The target, an Hpt domain-containing protein from Pseudodesulfovibrio indicus: MPRIPVTVDPELEPIMARYLDLRRQELIALKAALDKEDYDSVIEFGHTLKGNGSSYGFPRLSELGRELEGAGAARDRDAAIELAGEVGYFLDNVDITFG

The starting binder, a nanobody: QVQLVESGGGLVQAGDSLRVSCAGSGFTFSKNLMGWFRQAPGKEREFVASIAPGGDPLYADSVRGRFTISRDNAESMMYLQMNSLKPEDTAVYYCAALGYRRGGGSSSLGTLYWGQGTQVTVSS

Co-folded model of the target and the binder:
């Protein structure tokens, strides 16, 4: 499996752990929203992820957030499900180096 | 020259509220992840809260529900509203600008700038 490397100053380790944990919790909520066809929540998740991903060192998450926001606005359930899976893959495979 | 200047610290009683502020200059404040850290005597500096350019906050577990971080990008200001203060919150509170370091092959996040700190003392 390809790793997704990110380098972070050691003093920021608690921030990174907290950031990623929240994204994992939000992903669970996103999947529930998709089951209910709650596209307003999909748009909100996408918008928030777009706005915070790059700032925390994860430009891929911002890209996925943008695409999720668009899928939510289009009410495109299949695209949103695929994109949610890509977020999950990222969160499962990101490799943070503290240096 | 980049400057981060904290203000609003002071001595308060347990249970009180206090608001500290950070004024940024010399950089593009609105594009940076901003954060509050704190350091108690004899302890390492620890994360308190951060806020993305768009306003999405992140909190350490010890302050979640009691502290609120906010920013005003137009005025280059960041704030920390601290409610239900405890003696354990006693520390010097530091404003920080976080961001990418150039020259890396992949993402490299670090602390770009620190403020001088403002003392918050919570007595019982």
């Amino acid at each position: 499996m390809p790793r997704i490397p990110v380098t972070v100053d050691p003093e920021l380790e608690p921030i990174m752990a907290r950031y990623l944990d929240l994204r994992r919790q939000e992903l669970i909520a996103l999947k529930a929203a998709l089951d209910k066809e709650d596209y307003d929540s999909v748009i909100e998740f996408g918008h928030t992820l777009k706005g915070n991903g790059s700032s925390y060192g994860f430009p891929r998450l911002s890209e996925l957030g943008r695409e999720l926001e668009g899928a939510g606005a289009a009410r495109d359930r299949d695209a949103a499900i695929e994109l949610a899976g890509e977020v999950g893959y990222f969160l499962d495979n990101v490799d943070i180096t503290f240096g | 020259q980049v400057q981060l200047v904290e203000s609003g610290g002071g001595l308060v009683q347990a249970g009180d509220s206090l608001r500290v502020s950070c004024a940024g200059s010399g950089f593009t404040f609105s594009k940076n992840l901003m954060g509050w850290f704190r350091q108690a005597p004899g302890k390492e500096r620890e994360f308190v809260a951060s806020i993305a350019p768009g306003g999405d906050p992140l909190y350490a577990d010890s302050v979640r529900g009691r502290f609120t971080i906010s920013r005003d990008n137009a005025e280059s200001m960041m704030y920390l509203q601290m409610n239900s203060l405890k003696p354990e919150d006693t520390a010097v509170y530091y404003c920080a600008a976080l961001g990418y370091r150039r020259g890396g092959g992949s993402s490299s996040l670090g602390t770009l700038y620190w403020g001088q700190g403002t003392q918050v003392t919570v007595s019982s």

The site comprised a target strand running from Val6 to Val8, a helical face bearing Leu12, Ile15, Arg18, Tyr19 and Leu22, and a second helical stretch bearing Asn52, Ser55 and Tyr56. The binder's CDR3 paired with the strand, its CDR2 lay across the helices, and its framework formed salt bridges to target Glu11 and Arg18. Residues are numbered sequentially along each chain, not by an antibody scheme. All structures and outcomes here were computed, and none was measured.

The first round changed the binder's Asp56 to Gly, in CDR2. With this substitution, the target was predicted to be held more weakly. The aspartate had hydrogen-bonded to target Asn52, whereas glycine only grazed target Tyr56, and the bond from binder Thr111 to target Glu11 also disappeared. Removing the amide's polar partner was the likely cost. The starting sequence remained the working design.

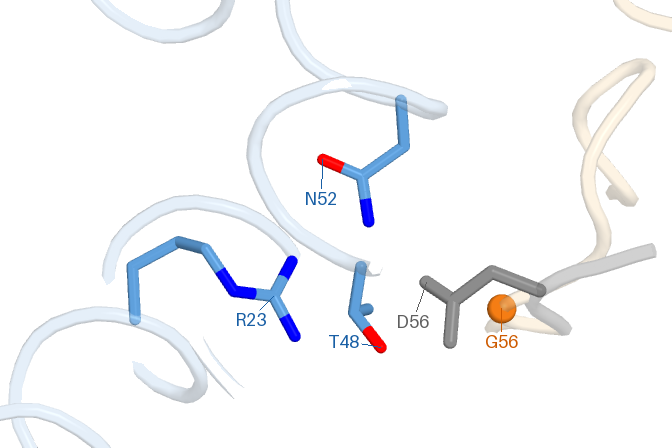
Asp56 to Gly beside target Arg23, Thr48 and Asn52, with the old side chain gray, the new one orange and target residues blue. In every panel, a dashed line is a polar contact in that particular model; the text goes by what most predictions agree on, which may be fewer bonds.

The next round combined Leu33 to Ile in CDR1 with Tyr100 to Pro and Arg101 to Leu in CDR3. Following these substitutions, predicted binding fell sharply. Leu33 had rested on target Ser55 and Tyr56, Tyr100 had covered target Gly57, and Arg101 had formed a salt bridge with target Asp9. The variant could not be placed reliably, so the effects of altered branching, a stiffer loop and a lost charge could not be separated.

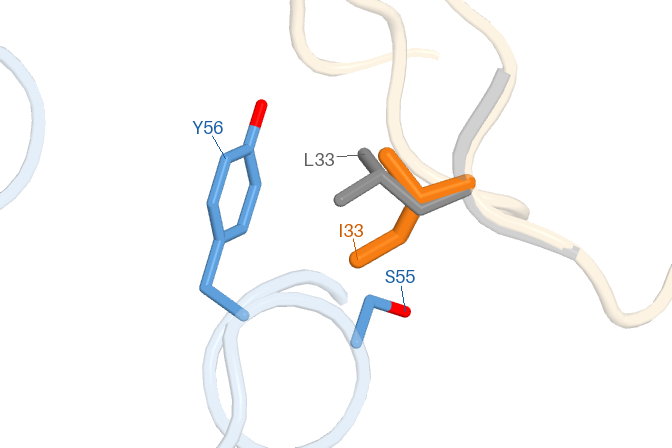
Leu33 to Ile near target Ser55 and Tyr56, with the variant laid onto the earlier pose.

Thr111 to Gly, in CDR3, came next. No effect on affinity was expected. Threonine had hydrogen-bonded to target Glu11 and, through its backbone, to Asp9, while glycine made no lasting contact. The pose shifted, losing the Arg101 salt bridge among other interactions, but binder Pro53, Arg102 and Leu112 settled against target Ser55, Pro59 and Asp9, respectively. These gains may have offset the losses. The substitution was not kept.

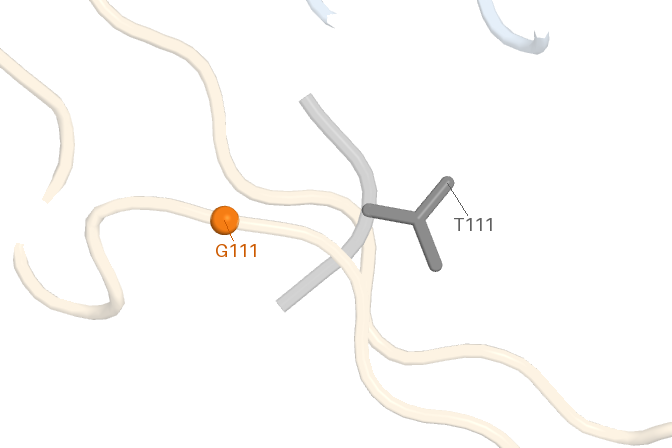
Thr111 to Gly, with the old binder laid onto the new pose and no target residue near enough to draw.

Leu109 to Ile, also in CDR3, was likewise predicted to leave affinity about where it was. The backbone hydrogen bonds to target Thr7 and Asp9 survived, and the side chain still touched target Met16 and Tyr56, trading Leu12 for Gly57. Either isomer apparently supplied enough hydrocarbon here, and leucine stayed.

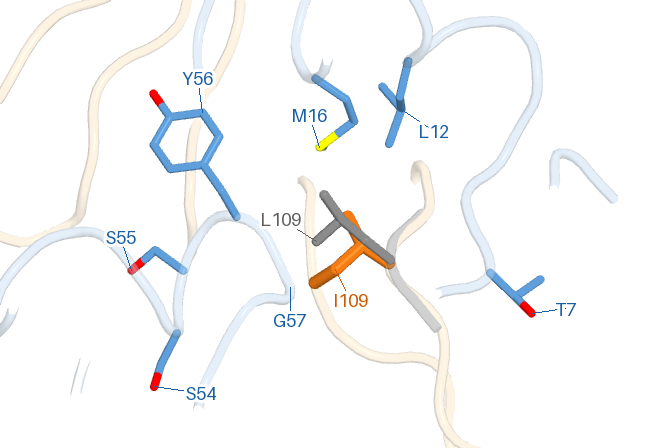
Leu109 to Ile among target Thr7, Leu12, Met16, Tyr56 and Gly57.

For Leu58 to Tyr with Tyr59 to Gln, in CDR2, the computed binding outlook was strongly negative. Leu58 had nestled among target Ile15, Arg18, Tyr19, Leu22 and Tyr56, and the backbone of Tyr59 had hydrogen-bonded to Arg18. No dependable pose emerged. A ring may have been too large for the leucine's enclosed position, although this round alone could not show that.

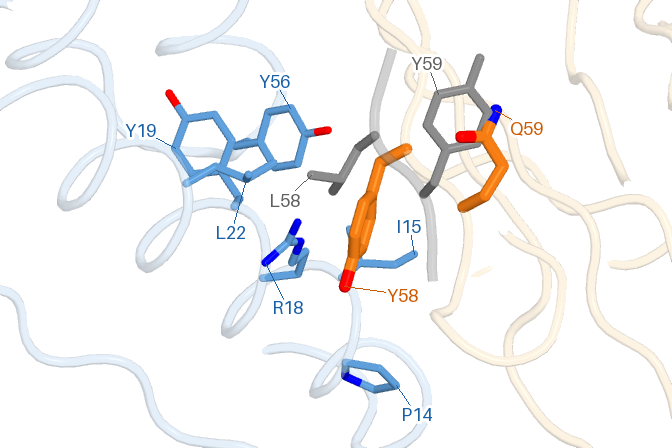
Leu58 to Tyr and Tyr59 to Gln, with target Ile15, Arg18, Tyr19, Leu22 and Tyr56.

Leu98 to Ile and Gly110 to Arg were made together in CDR3, and they improved predicted binding. Isoleucine lay against target Leu12, as leucine had. Glycine had scarcely reached the target, but arginine lay along target Asp9 and formed a salt bridge with it, while Arg101 gave up its own. Binder Pro53 and Tyr100 also gained contact with target Ser55 and Pro59. The arginine may have been a better-placed partner for the acid, but neither substitution was tested alone. Both entered the working design.

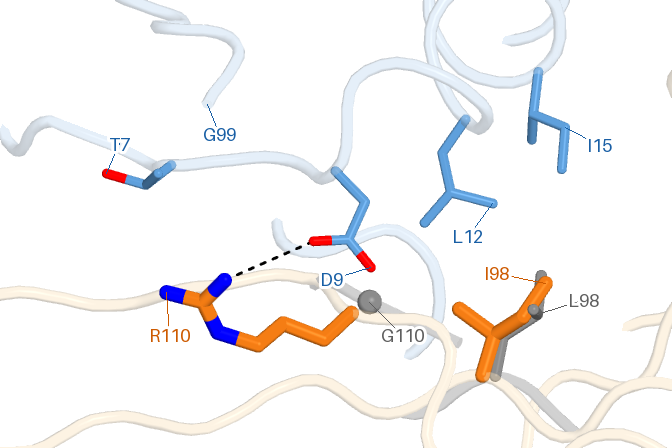
Gly110 to Arg and Leu98 to Ile, near target Thr7, Asp9, Leu12 and Ile15.

Asp56 to Ser followed, and the model indicated a weaker hold on the target. Serine only brushed target Thr48 and Asn52, without the aspartate's hydrogen bond. Taken with the glycine result, this suggested that the position needed a carboxylate's reach or charge, which a short hydroxyl could not supply. Aspartate was retained.

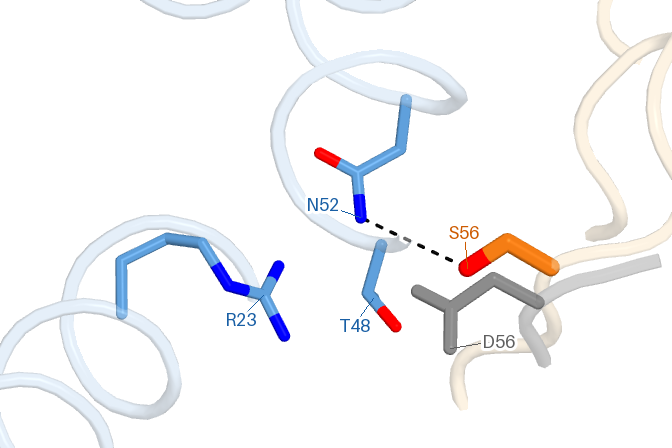
Asp56 to Ser beside target Arg23, Thr48 and Asn52.

After Leu33 to Phe, the binder was expected to bind far less tightly. Leucine had fitted against target Ser55 and Tyr56, and the variant had no credible pose. This substitution was made alone, so the loss belonged to position 33, where there was probably too little room for a rigid ring.

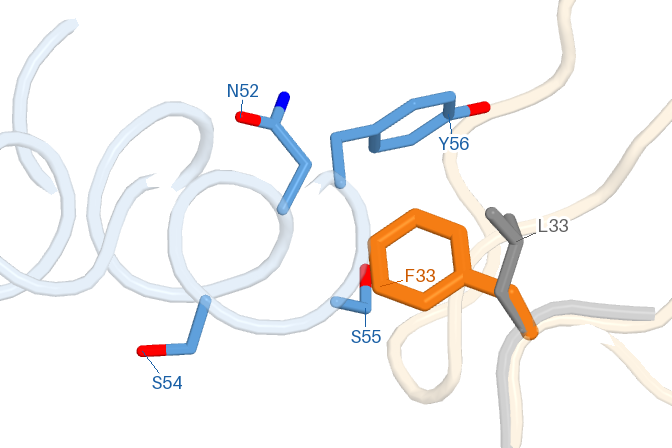
Leu33 to Phe near target Asn52, Ser55 and Tyr56, with the variant laid onto the earlier pose.

Arg102 to Trp, Leu109 to Glu and Thr111 to Trp were then combined in CDR3. The computed effect on affinity was detrimental. None of the new residues held a stable contact, and the loop lost its backbone bonds to target Thr7 and Asp9. Leu109 had lain among target Val8, Leu12 and Tyr56, a poor environment for a carboxylate, though the bulky tryptophans may also have displaced the loop. The working design was unchanged.

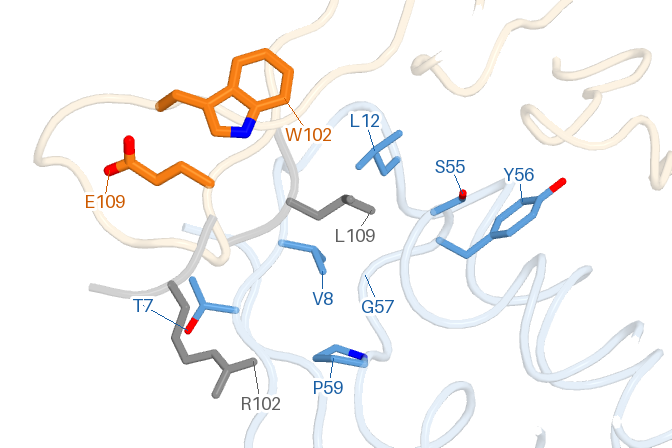
Leu109 to Glu and Arg102 to Trp, with target Val8, Leu12, Tyr56 and Pro59.

Ser107 to Gly with Arg110 to Pro pointed to a loss of predicted affinity. Proline touched target Val8 and Leu12 but could not replace the salt bridge to Asp9, and binder positions 107 and 109 no longer paired with the backbone of target Thr7. New packing by binder Leu112 evidently did not compensate. Proline may have bent the loop away from the strand, but its share of the loss was not isolated. Neither change was kept.

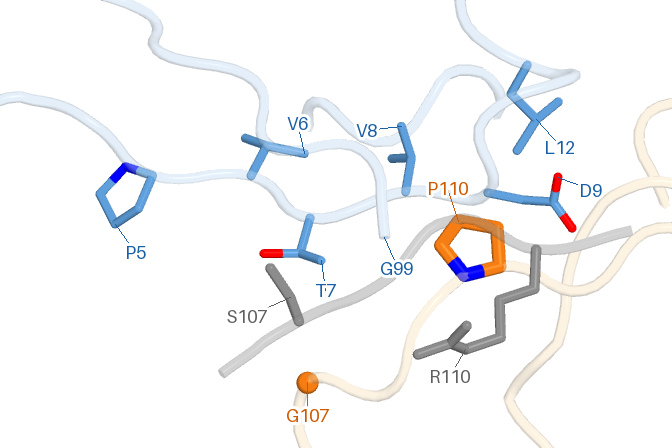
Arg110 to Pro and Ser107 to Gly along target Pro5 to Asp9.

For Gly54 to Asn in CDR2 with Arg110 to Tyr, the modelled outlook was negative. Asparagine gained a contact with target Gly51, where the binder's glycine had made none. Tyrosine, however, only skimmed target Asp9 and Leu12, and binder Tyr100 left target Pro59. Loss of the positive charge was a plausible cause shared with the previous round, and this pair too was set aside.

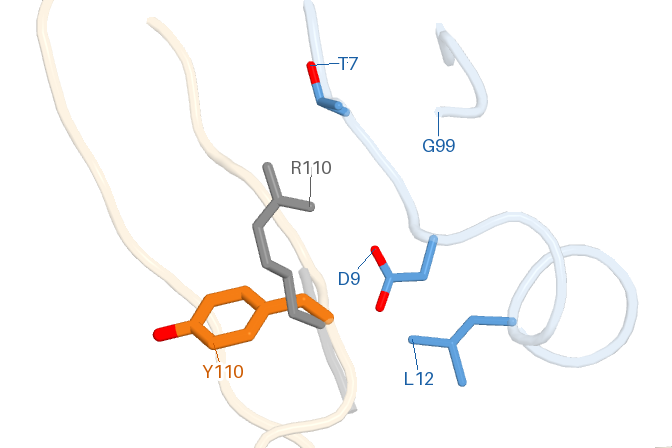
Arg110 to Tyr near target Thr7, Asp9, Leu12 and Gly99.

Tyr100 to Leu, Ser107 to Thr and Ser108 to Thr together made little difference to predicted binding. Leucine kept contact with target Gly57 but not Pro59. Thr107 lost the backbone bond to target Thr7, while Thr108 lay against that residue as serine had, and binder Asp56 gained contact with target Thr48. Neither the ring at 100 nor the backbone bond at 107 seemed indispensable in this combination, which was not adopted.

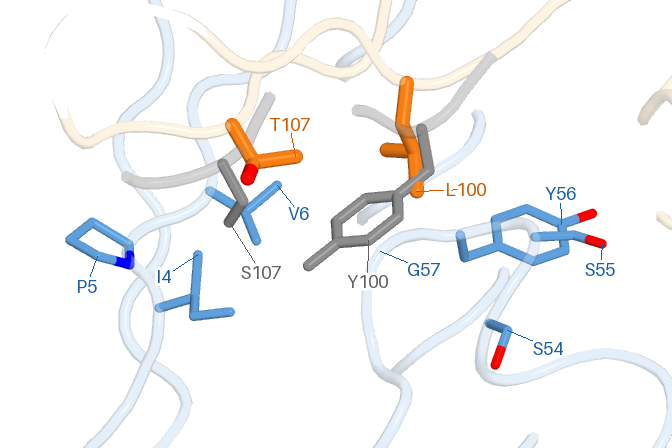
Tyr100 to Leu and Ser107 to Thr, with target Pro5, Val6, Tyr56 and Gly57.

With Leu33 to Met and Leu58 to Met, the target was expected to be held less firmly. Met33 kept the contacts with target Ser55 and Tyr56, and Met58 exchanged target Leu22 for Ile15 while keeping its other neighbors. Such similar contacts did little to explain the decline. Methionine's flexible, unbranched chain may have fitted less snugly at one or both positions, and the leucines stayed.

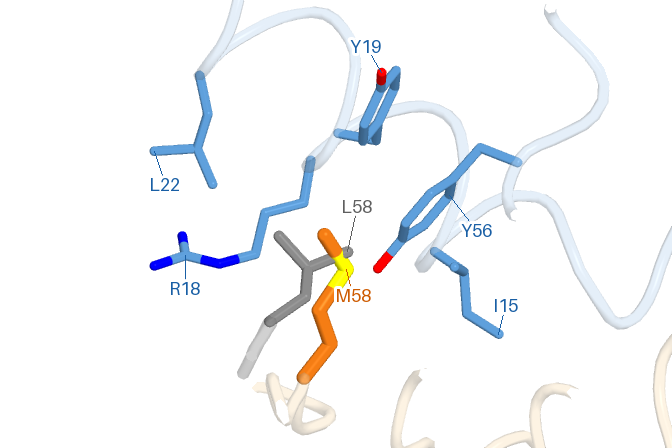
Leu58 to Met among target Ile15, Arg18, Tyr19, Leu22 and Tyr56.

Following Leu33 to Gln and Leu58 to Trp, predicted binding dropped steeply. Both leucines had pressed on target Tyr56, and without them the complex could not be modelled with confidence. One substitution put a polar amide into a packed position and the other added a very large ring, so either could have been responsible.

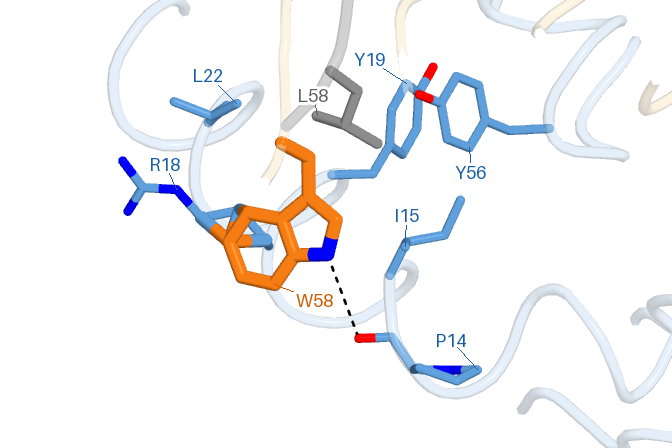
Leu58 to Trp among target Ile15, Arg18, Tyr19, Leu22 and Tyr56.

Leu58 to Phe was next paired with Thr111 to Leu. The expected effect on affinity was severely detrimental. Phenylalanine touched target Ile15, Arg18 and Leu22 but lost Tyr19 and Tyr56. Leu111 kept the backbone bond to target Asp9 and added packing on Glu11 and Leu12, although binder Arg110 no longer lay along Asp9. The pattern suggested that a ring at 58 could not sit where leucine did, even without a hydroxyl, but a contribution from Leu111 was not excluded.

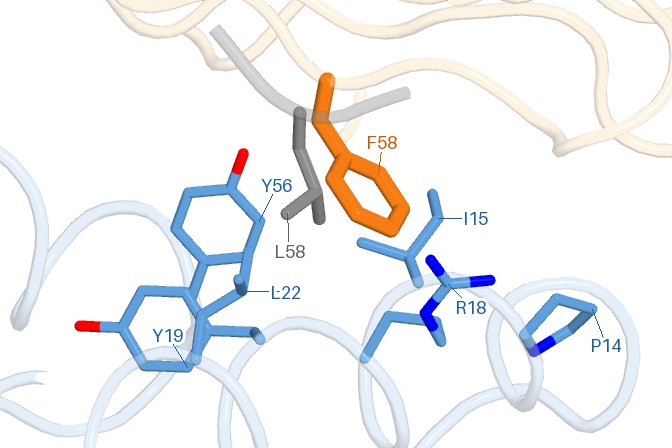
Leu58 to Phe among target Ile15, Arg18, Tyr19, Leu22 and Tyr56.

Asp56 to Ser, Ile98 to Pro and Leu109 to Ile together signalled a large loss of predicted affinity, and left the pose unresolved. Serine at 56 had already been unfavorable alone, whereas isoleucine at 109 had been tolerated in the starting design. Proline removed a backbone NH and the isoleucine that touched target Leu12, and it may have deepened the loss by distorting the base of CDR3.

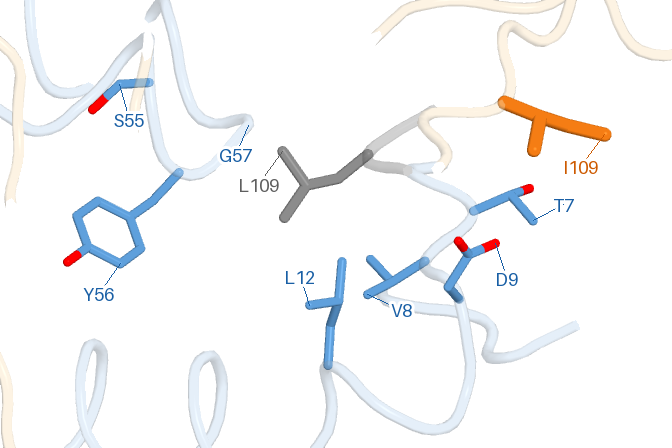
Leu109 to Ile near target Val8, Leu12 and Tyr56, with the variant laid onto the earlier pose.

For Ala52 to Val, in CDR2, the computed outlook was positive. Alanine had touched only target Asn52, while valine also reached target Ser55 and Tyr56, and neighboring binder Pro53 released Ser55. The added methyl groups probably filled a small gap against the helix. Because it was made alone, this substitution could be credited with the gain, and it joined the working design.

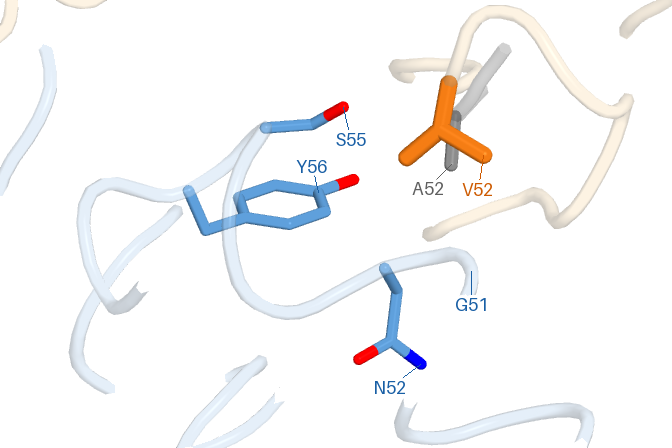
Ala52 to Val against target Gly51, Asn52, Ser55 and Tyr56.

The binder's Gly99 to Leu, Ser107 to Gly and Thr111 to Ile, all in CDR3, together strengthened predicted binding. Position 99 made no persistent contact before or after. Serine at 107 had bonded to the backbone of target Pro5 and Thr7, and glycine now paired with them entirely through its own backbone. Ile111 exchanged a backbone bond to target Asp9 for packing on Asp9 and Leu12, and binder Tyr100 reached target Val6. Closer strand pairing and added hydrophobic cover may both have helped, though Gly107 and Leu111 had each appeared in unfavorable combinations. All three substitutions were carried forward as a set.

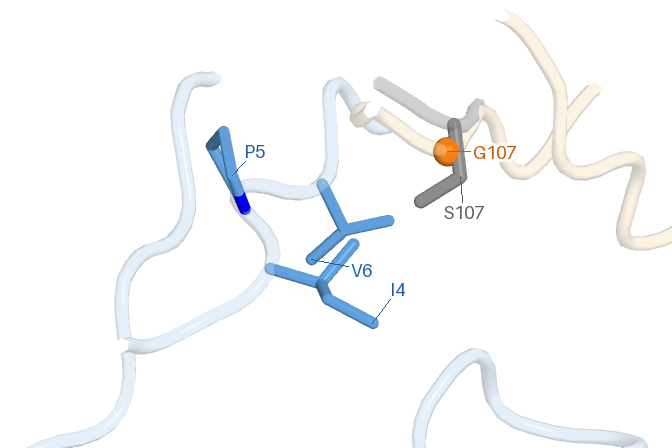
Ser107 to Gly beside target Ile4, Pro5 and Val6.

With Leu58 to Tyr alone, the hold on the target was predicted to be much weaker. Tyrosine kept contact with target Tyr19, Leu22 and Tyr56 and gained a hydrogen bond to Arg23. It lost contact with target Arg18, however, and so did the backbone of binder Tyr59. The ring seemed to displace this part of CDR2 at a cost that the new bond could not repay, consistent with every other aromatic tried here. Leucine was retained.

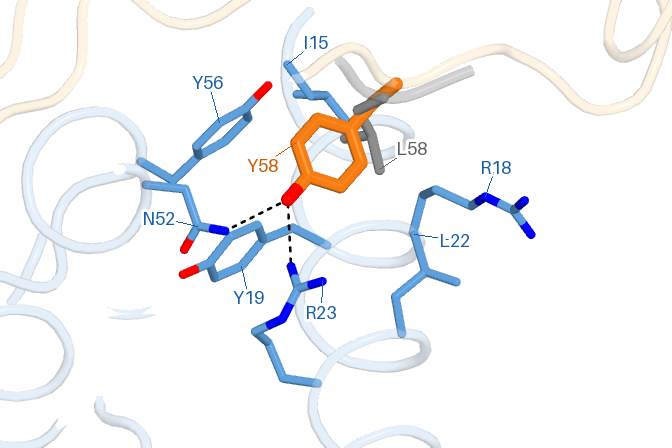
Leu58 to Tyr among target Arg18, Tyr19, Leu22, Arg23 and Tyr56.

The best design carried Ala52 to Val, Leu98 to Ile, Gly99 to Leu, Ser107 to Gly, Gly110 to Arg and Thr111 to Ile. Its interface was modelled with confidence, and its predicted binding was far better than at the start.

Its sequence: QVQLVESGGGLVQAGDSLRVSCAGSGFTFSKNLMGWFRQAPGKEREFVASIVPGGDPLYADSVRGRFTISRDNAESMMYLQMNSLKPEDTAVYYCAAILYRRGGGSGSLRILYWGQGTQVTVSS

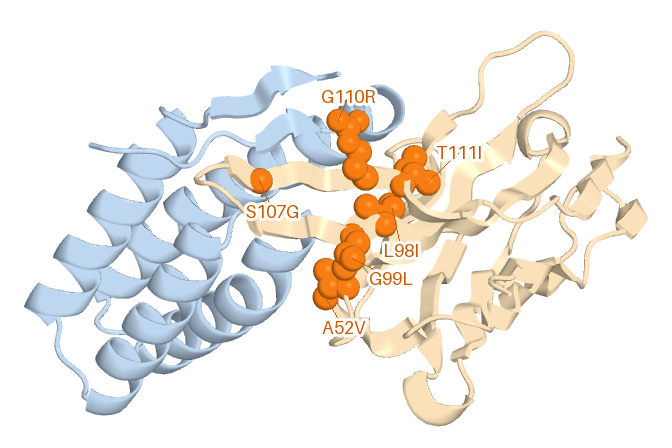
The whole final complex, with the target pale blue, the binder pale orange and side chains that differ from the start as orange spheres.

For this target, the predictions favored closely fitting aliphatic side chains around its Tyr56: leucine at binder positions 33 and 58, valine at 52, and leucine or isoleucine at 109. They favored aspartate at binder 56 to meet target Asn52, and a CDR3 backbone paired with target Pro5, Thr7 and Asp9, with isoleucines at 98 and 111 covering target Leu12. Arginine was preferred at 110, although it was only tested alongside other changes and in the final model bonded to the backbone of target Gly99 instead of Asp9. The framework contacts, binder Phe37 and Phe47 on target Ile15 and the salt bridges from binder Arg45 and Asp61 to target Glu11 and Arg18, were present in the final model but never varied. The predictions argued most clearly against aromatic rings at binder 33 and 58 and against shortening Asp56. Less certainly, since these came only in combinations, they disfavored a negative charge at 109 and proline within CDR3.